Client: What are we starting from, and how does it sit?

Consultant: The target is the chemotaxis protein CheW from Oscillatoriales: MLMLLFYVGKERYCVGAERVVEIIPMVALRKVAQAPEWVAGLFNYRGAIVPAIDLCCLLQSRPCVSALSTRMIVVNYWDEVGGSEQLFALIAERVTETLSREAMADMSMAMSLDNPPYLGEIVTDVQGMIQILRVEELGRIYRGKYLLPKGE

The starting design is a 64-residue helical minibinder: MRRLRRAGRRAARQAERHLSGEDREFFVRLYRRFQRQVDAGESERYARILLRLILSLKRSYLQQ

Backbone model:
Amino acid sequence: MLMLLFYVGKERYCVGAERVVEIIPMVALRKVAQAPEWVAGLFNYRGAIVPAIDLCCLLQSRPCVSALSTRMIVVNYWDEVGGSEQLFALIAERVTETLSREAMADMSMAMSLDNPPYLGEIVTDVQGMIQILRVEELGRIYRGKYLLPKGE
Amino acid sequence: MRRLRRAGRRAARQAERHLSGEDREFFVRLYRRFQRQVDAGESERYARILLRLILSLKRSYLQQ
């Protein structure tokens, strides 16, 4: 399984490359009133309005650096509730490599932590740890923040 | 696979002429992995994913 590797600060993260639609430079974003700070904004992606998640805000409580190396990773996920494919963008500070999931070793944790659902397994390579992000869970958290309660 | 290899070579020539810095380094690693995947002939699906990423970097140059 092919993974796309990217950075948030000095920390390495990856997502399944099959979910990646495109890697683009930063574009202008329209702010969303009353959205959480990790929602960087909205942008027009080939005629569709797509939300952007600032991974530095989400994972490290700071905005991503405004640098030429900062990228938007456009991903898709299957929205089980709506029964459709959805797009969103992840803002990360460097996108540098593809890796084979099978070439990486899983790490066992000594004790269980209550991690957010979007944090997958931690794996290692010769350079150290890599945190897998679960694209579907990121999509669910975004939709959960602004969807109406069930039963209405 | 011949069509994928030809498309990859075309994209690589265009990207090499216009990418610099870390984007160029990433592109070189993508293209090497793509070539290995095409030469091995094992998974056309993986070759297509890699080509999509290569084309993405090419398009990023044209948008700048």
């Amino acid at each position: 399984m092919l993974m796309l590797l990217f950075y948030v600060g000095k920390e390495r993260y990856c997502v399944g490359a099959e979910r990646v639609v495109e890697i683009i430079p930063m574009v202008a974003l329209r702010k969303v009133a009353q959205a959480p700070e990790w929602v960087a904004g909205l942008f027009n992606y080939r005629g569709a309005i797509v939300p952007a998640i600032d991974l530095c805000c989400l994972l490290q409580s700071r905005p991503c650096v405004s640098a030429l190396s900062t990228r938007m990773i456009v991903v898709n996920y299957w929205d089980e509730v709506g029964g459709s494919e959805q797009l969103f963008a992840l803002i990360a500070e460097r996108v540098t490599e593809t890796l084979s999931r099978e070439a990486m070793a899983d790490m066992s944790m000594a004790m269980s932590l209550d991690n957010p659902p979007y944090l997958g397994e931690i794996v290692t390579d010769v350079q150290g740890m890599i945190q897998i992000l679960r694209v579907e869970e990121l999509g669910r958290i975004y939709r959960g923040k602004y969807l109406l309660p069930k039963g209405e | 696979m011949r069509r994928l290899r030809r498309a990859g070579r075309r994209a690589a020539r265009q990207a090499e002429r216009h990418l610099s810095g870390e984007d160029r380094e990433f592109f070189v690693r993508l293209y090497r992995r793509f070539q290995r995947q095409v030469d091995a002939g094992e998974s056309e699906r993986y070759a297509r994913i890699l080509l999509r990423l290569i084309l993405s970097l090419k398009r990023s140059y044209l948008q700048q």

Both the structures and the verdicts on whether a change helps binding come from computation, not measurement. The binder's second helix follows the target strand from V95 to T98, with salt bridges from binder E22, D23 and R29 to target R94, R71 and E97. Its third helix covers target L2 and the stretch from A17 to I23.

Client: What does R45H do to the binder?

Consultant: It ranks about the same and is not kept. In the third helix, R45 forms a salt bridge with target E18, whereas histidine simply rests against it. That charge pair appears dispensable.

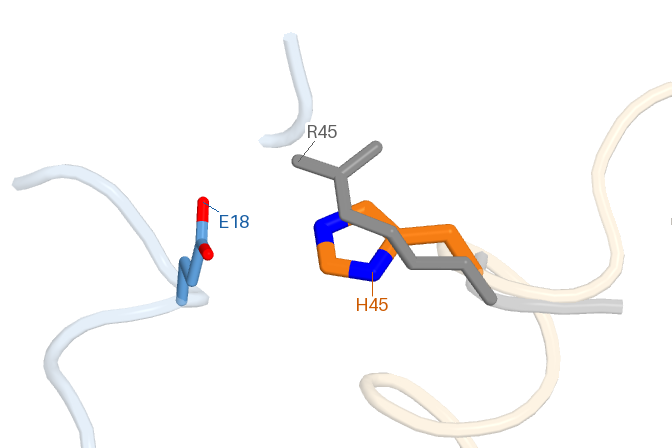
R45H beside target E18, with the old side chain gray, the new one orange and target residues blue. Only one of the repeated predictions is pictured each time, with dashes for its possible hydrogen bonds; only those that persist from model to model count as bonds in the text.

Client: And Q63E, near the binder's end?

Consultant: The ranking holds level, so the start remains the running best. Q63 only grazes target P25, and glutamate finds no lasting partner.

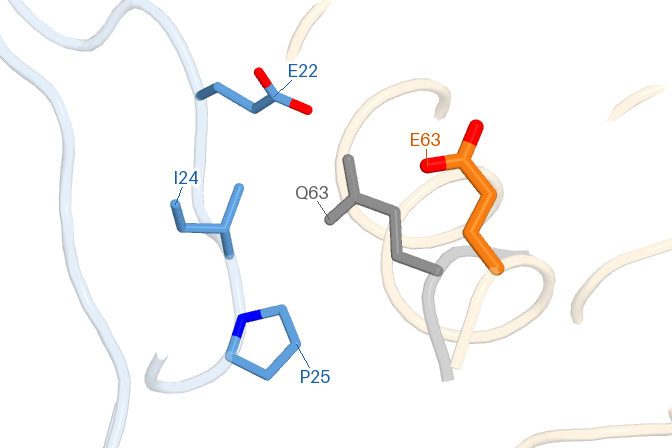
Q63E with target E22, I24 and P25.

Client: How does R59L fare?

Consultant: Far worse. Binder R59, in the third helix, pairs with target E22, despite lying near the like-charged target R46. With leucine, the complex cannot be modelled reliably. Losing the salt bridge is a plausible cause.

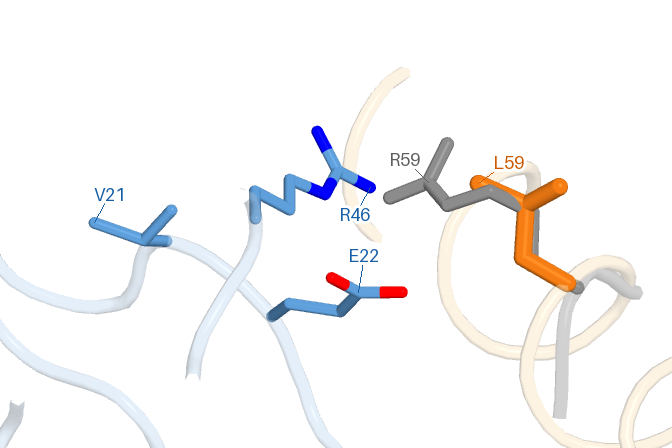
R59L laid onto the earlier pose, with target V21, E22 and R46.

Client: What about R52Y, on the same helix?

Consultant: This mutant also ranks far worse. Binder R52 hydrogen-bonds to the backbone of target A17 and V20, and with tyrosine the binder's placement becomes uncertain. A rigid ring probably cannot match arginine's reach toward backbone carbonyls.

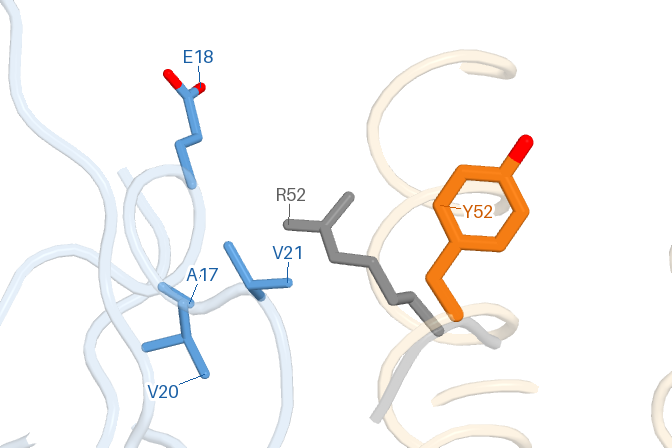
R52Y laid onto the earlier pose, with target A17, E18, V20 and V21.

Client: And Q63D?

Consultant: It makes no real difference and is set aside. Like glutamate, aspartate gives up the faint touch on target P25, which seems to matter little.

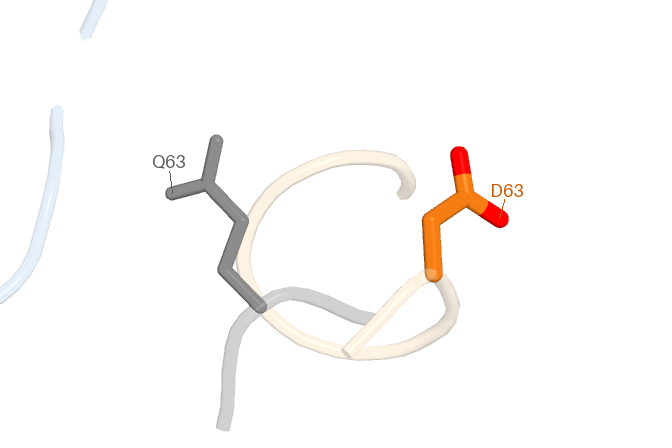
Q63D, with the old binder laid onto the new pose and no target residue close enough to draw.

Client: What happens with F26L and Y46D together?

Consultant: The pair ranks better and becomes the running best. In the second helix, leucine keeps phenylalanine's contact with target V95 and T96 but leaves E97. In the third, Y46 touches target M1 and hydrogen-bonds to its backbone, while aspartate lies against L2 instead. Binder L50 gains target T98, and binder E22 loses target T96. Smaller side chains may let the helices settle differently, but this mutant cannot apportion the credit.

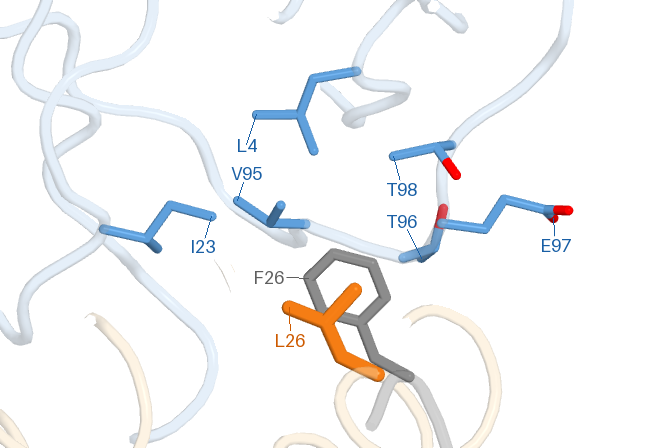
F26L with target L4, I23 and V95 through T98.

Client: Next, R33Y with Q64K?

Consultant: They rank far worse and are dropped. Binder R33, in the second helix, hydrogen-bonds to both the side chain and backbone of target T98; tyrosine forfeits this and leans on target L2. At the binder's tip, lysine loses a marginal contact with target P25. Binder R52 also loses a bond to the target's E18 backbone. The T98 loss is the likelier cause, though it is not isolated.

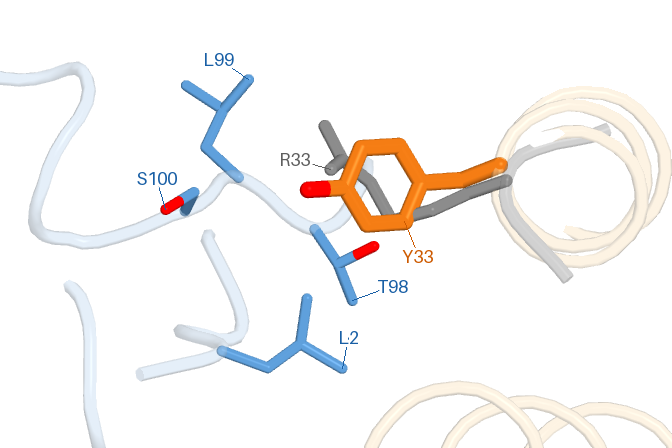
R33Y with target L2, T98, L99 and S100.

Client: And E22P with R33H?

Consultant: This mutant ranks better, and both substitutions carry forward. Binder P22 trades the salt bridge to target R94 for contact with loop residue L68, while still touching S69. Proline is often tolerated near the start of a helix, as here. Binder H33 preserves the hydrogen bonds to target T98 and adds contact with L99. Either substitution could supply the gain.

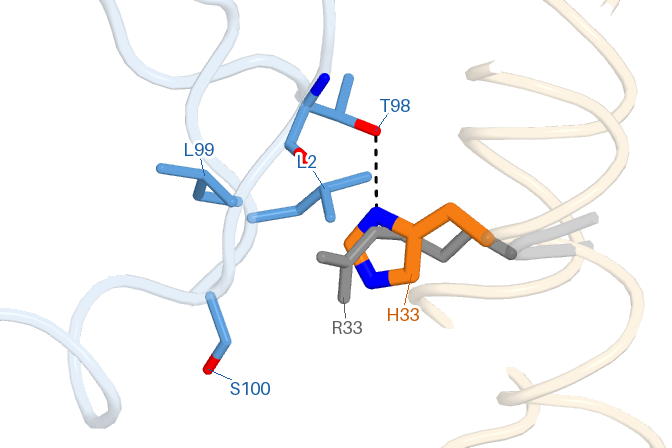
R33H with target L2, T98, L99 and S100.

Client: What comes of K58V?

Consultant: It ranks better, giving a new running best. Neither residue at this third-helix position touches the target consistently, so contacts do not explain the improvement.

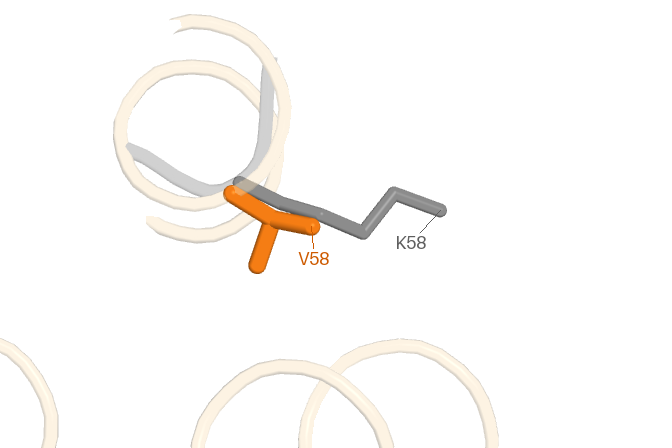
K58V, with no target residue close enough to draw.

Client: And L62R, a turn further along?

Consultant: The ranking is essentially unchanged, and leucine stays. Both side chains remain clear of the target, leaving the new charge without a partner there.

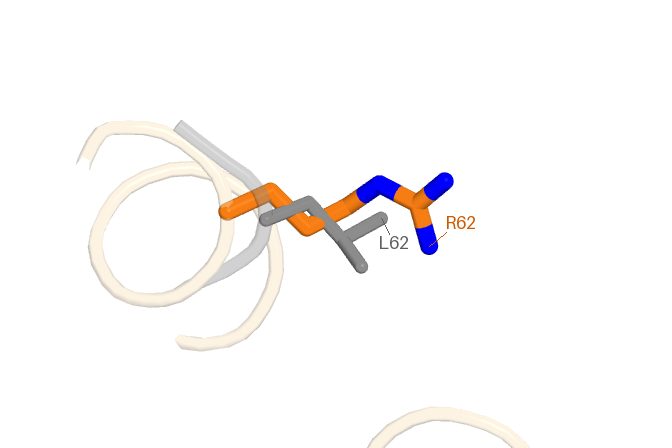
L62R, with no target residue near enough to show.

Client: Does L26I change anything?

Consultant: It ties with the running best and is not adopted. Isoleucine keeps target V95 but lets go of T96, and binder R29 comes near the like-charged target R94. Either aliphatic shape seems acceptable here.

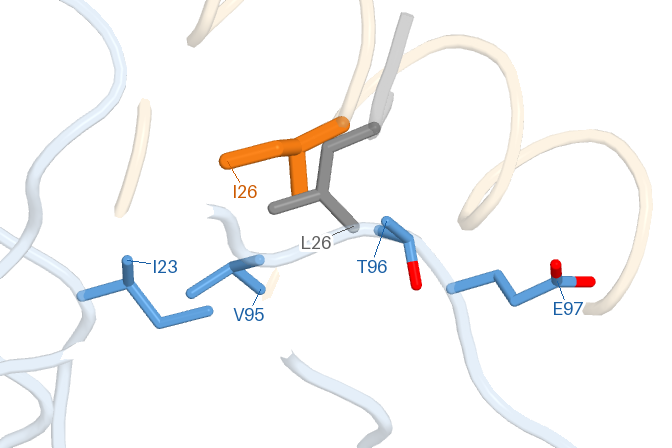
L26I with target I23, V95, T96 and E97.

Client: How about Q37I?

Consultant: The mutant ranks better and takes over as the running best. Neither side chain at this second-helix position holds a contact with the target. An effect within the binder is possible, but the interface offers no explanation.

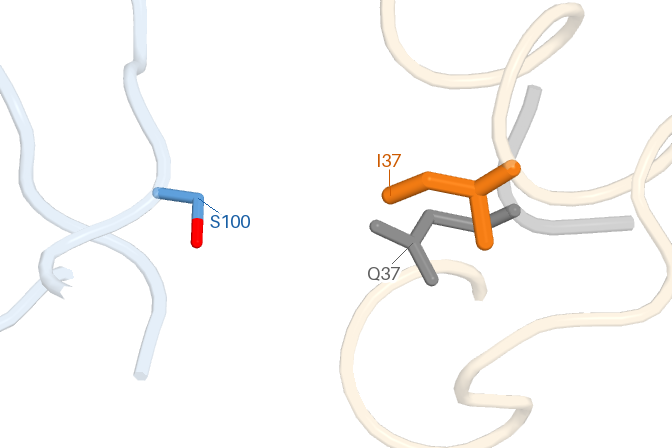
Q37I with target S100.

Client: What if D46Y restores the original tyrosine?

Consultant: It ranks worse, so aspartate stays. Binder D46 now only brushes target L2. Tyrosine contacts target M1 and L2 and hydrogen-bonds to E102 and the M1 backbone, while binder L26 and L30 gain target I23 and E97 respectively. These extra contacts do not account for the decline. The reversal does suggest that Y46D contributed to the earlier paired gain.

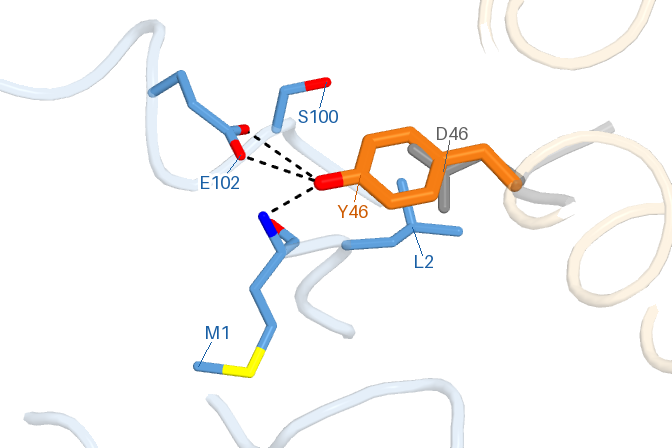
D46Y with target M1, L2, S100 and E102.

Client: And E16A, in the first helix?

Consultant: Worse, and it is discarded. Neither residue engages the target, though binder L30 again picks up target E97. Glutamate may support the binder's own fold, but that is conjecture.

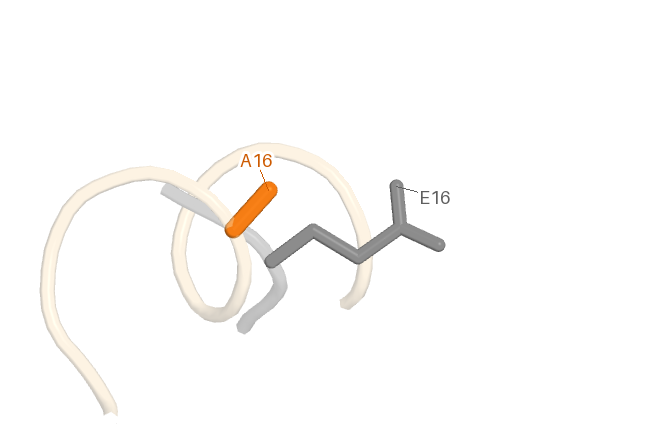
E16A, with no target residue close enough to draw.

Client: What do L57I and R59I do together?

Consultant: They rank worse and are not kept. Binder position 57 loses a light touch on target I23, position 59 loses its salt bridge to target E22, and binder L30 gains target E97. Given R59L, the missing charge is the main suspect, although L57I may contribute.

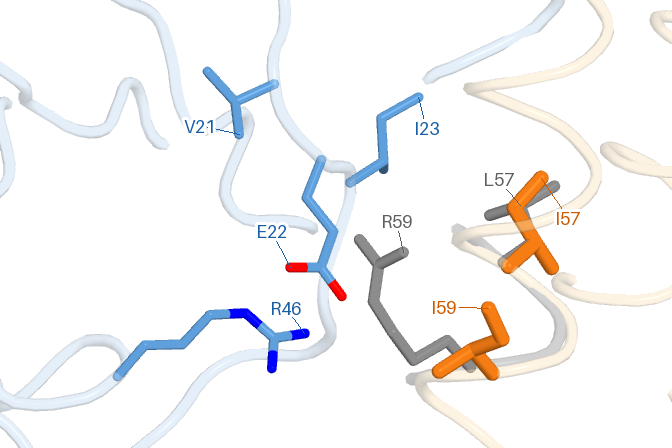
R59I and L57I with target V21, E22, I23 and R46.

Client: And R10E with S60F?

Consultant: That combination ranks worse too. Binder position 10 is off the interface with either charge. Binder S60 hydrogen-bonds to target E22, whereas phenylalanine lies against target I24 and P25. Elsewhere, binder L26 gains target I23, L30 gains target E97, and R52 bonds to the target's A17 backbone. Losing the serine's bond may outweigh these additions, but the charge reversal could also be responsible.

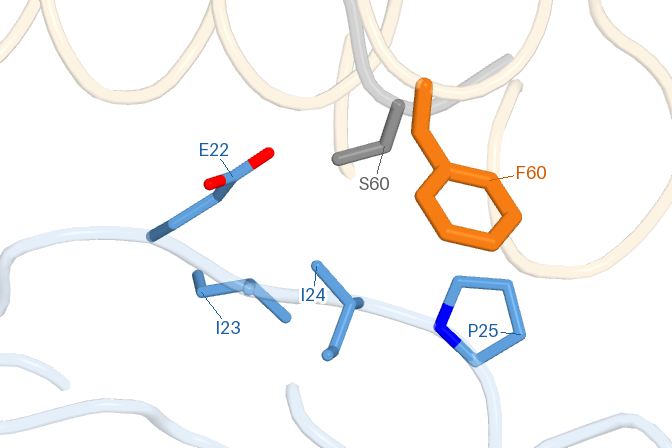
S60F with target E22, I23, I24 and P25.

Client: Which design is best overall?

Consultant: The one carrying E22P, F26L, R33H, Q37I, Y46D and K58V: MRRLRRAGRRAARQAERHLSGPDRELFVRLYRHFQRIVDAGESERDARILLRLILSLVRSYLQQ

It ranks far better than the start, and its interface is predicted with confidence.

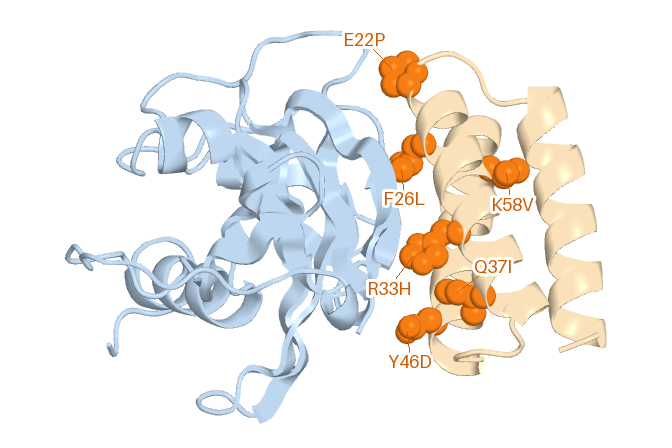
The final complex, with the target pale blue, the binder pale orange and side chains that differ from the start as orange spheres.

Client: So what does this target want from a binder?

Consultant: The predictions favor polar anchors around a nonpolar center. On the third helix, they favor arginine at binder position 52 for the target backbone at V20, and arginine at 59, probably helped by serine at 60, for target E22. On the second, they favor a side chain at 33, such as histidine, that hydrogen-bonds to target T98.

Between these, leucine or isoleucine at binder 26 covers target V95, while binder L30, I49, L50 and L53 cover target T98, L2, A17 and V20. Binder P22 meets the target's L68 loop, and binder D23 and R29 pair with target R71 and E97. Apart from 26, none of these positions is varied alone.

Away from the interface, the predictions prefer binder E16, I37 and V58. They argue against nonpolar replacements at 59, tyrosine at 46 or 52 and probably at 33, and assuming that more contacts make a better design.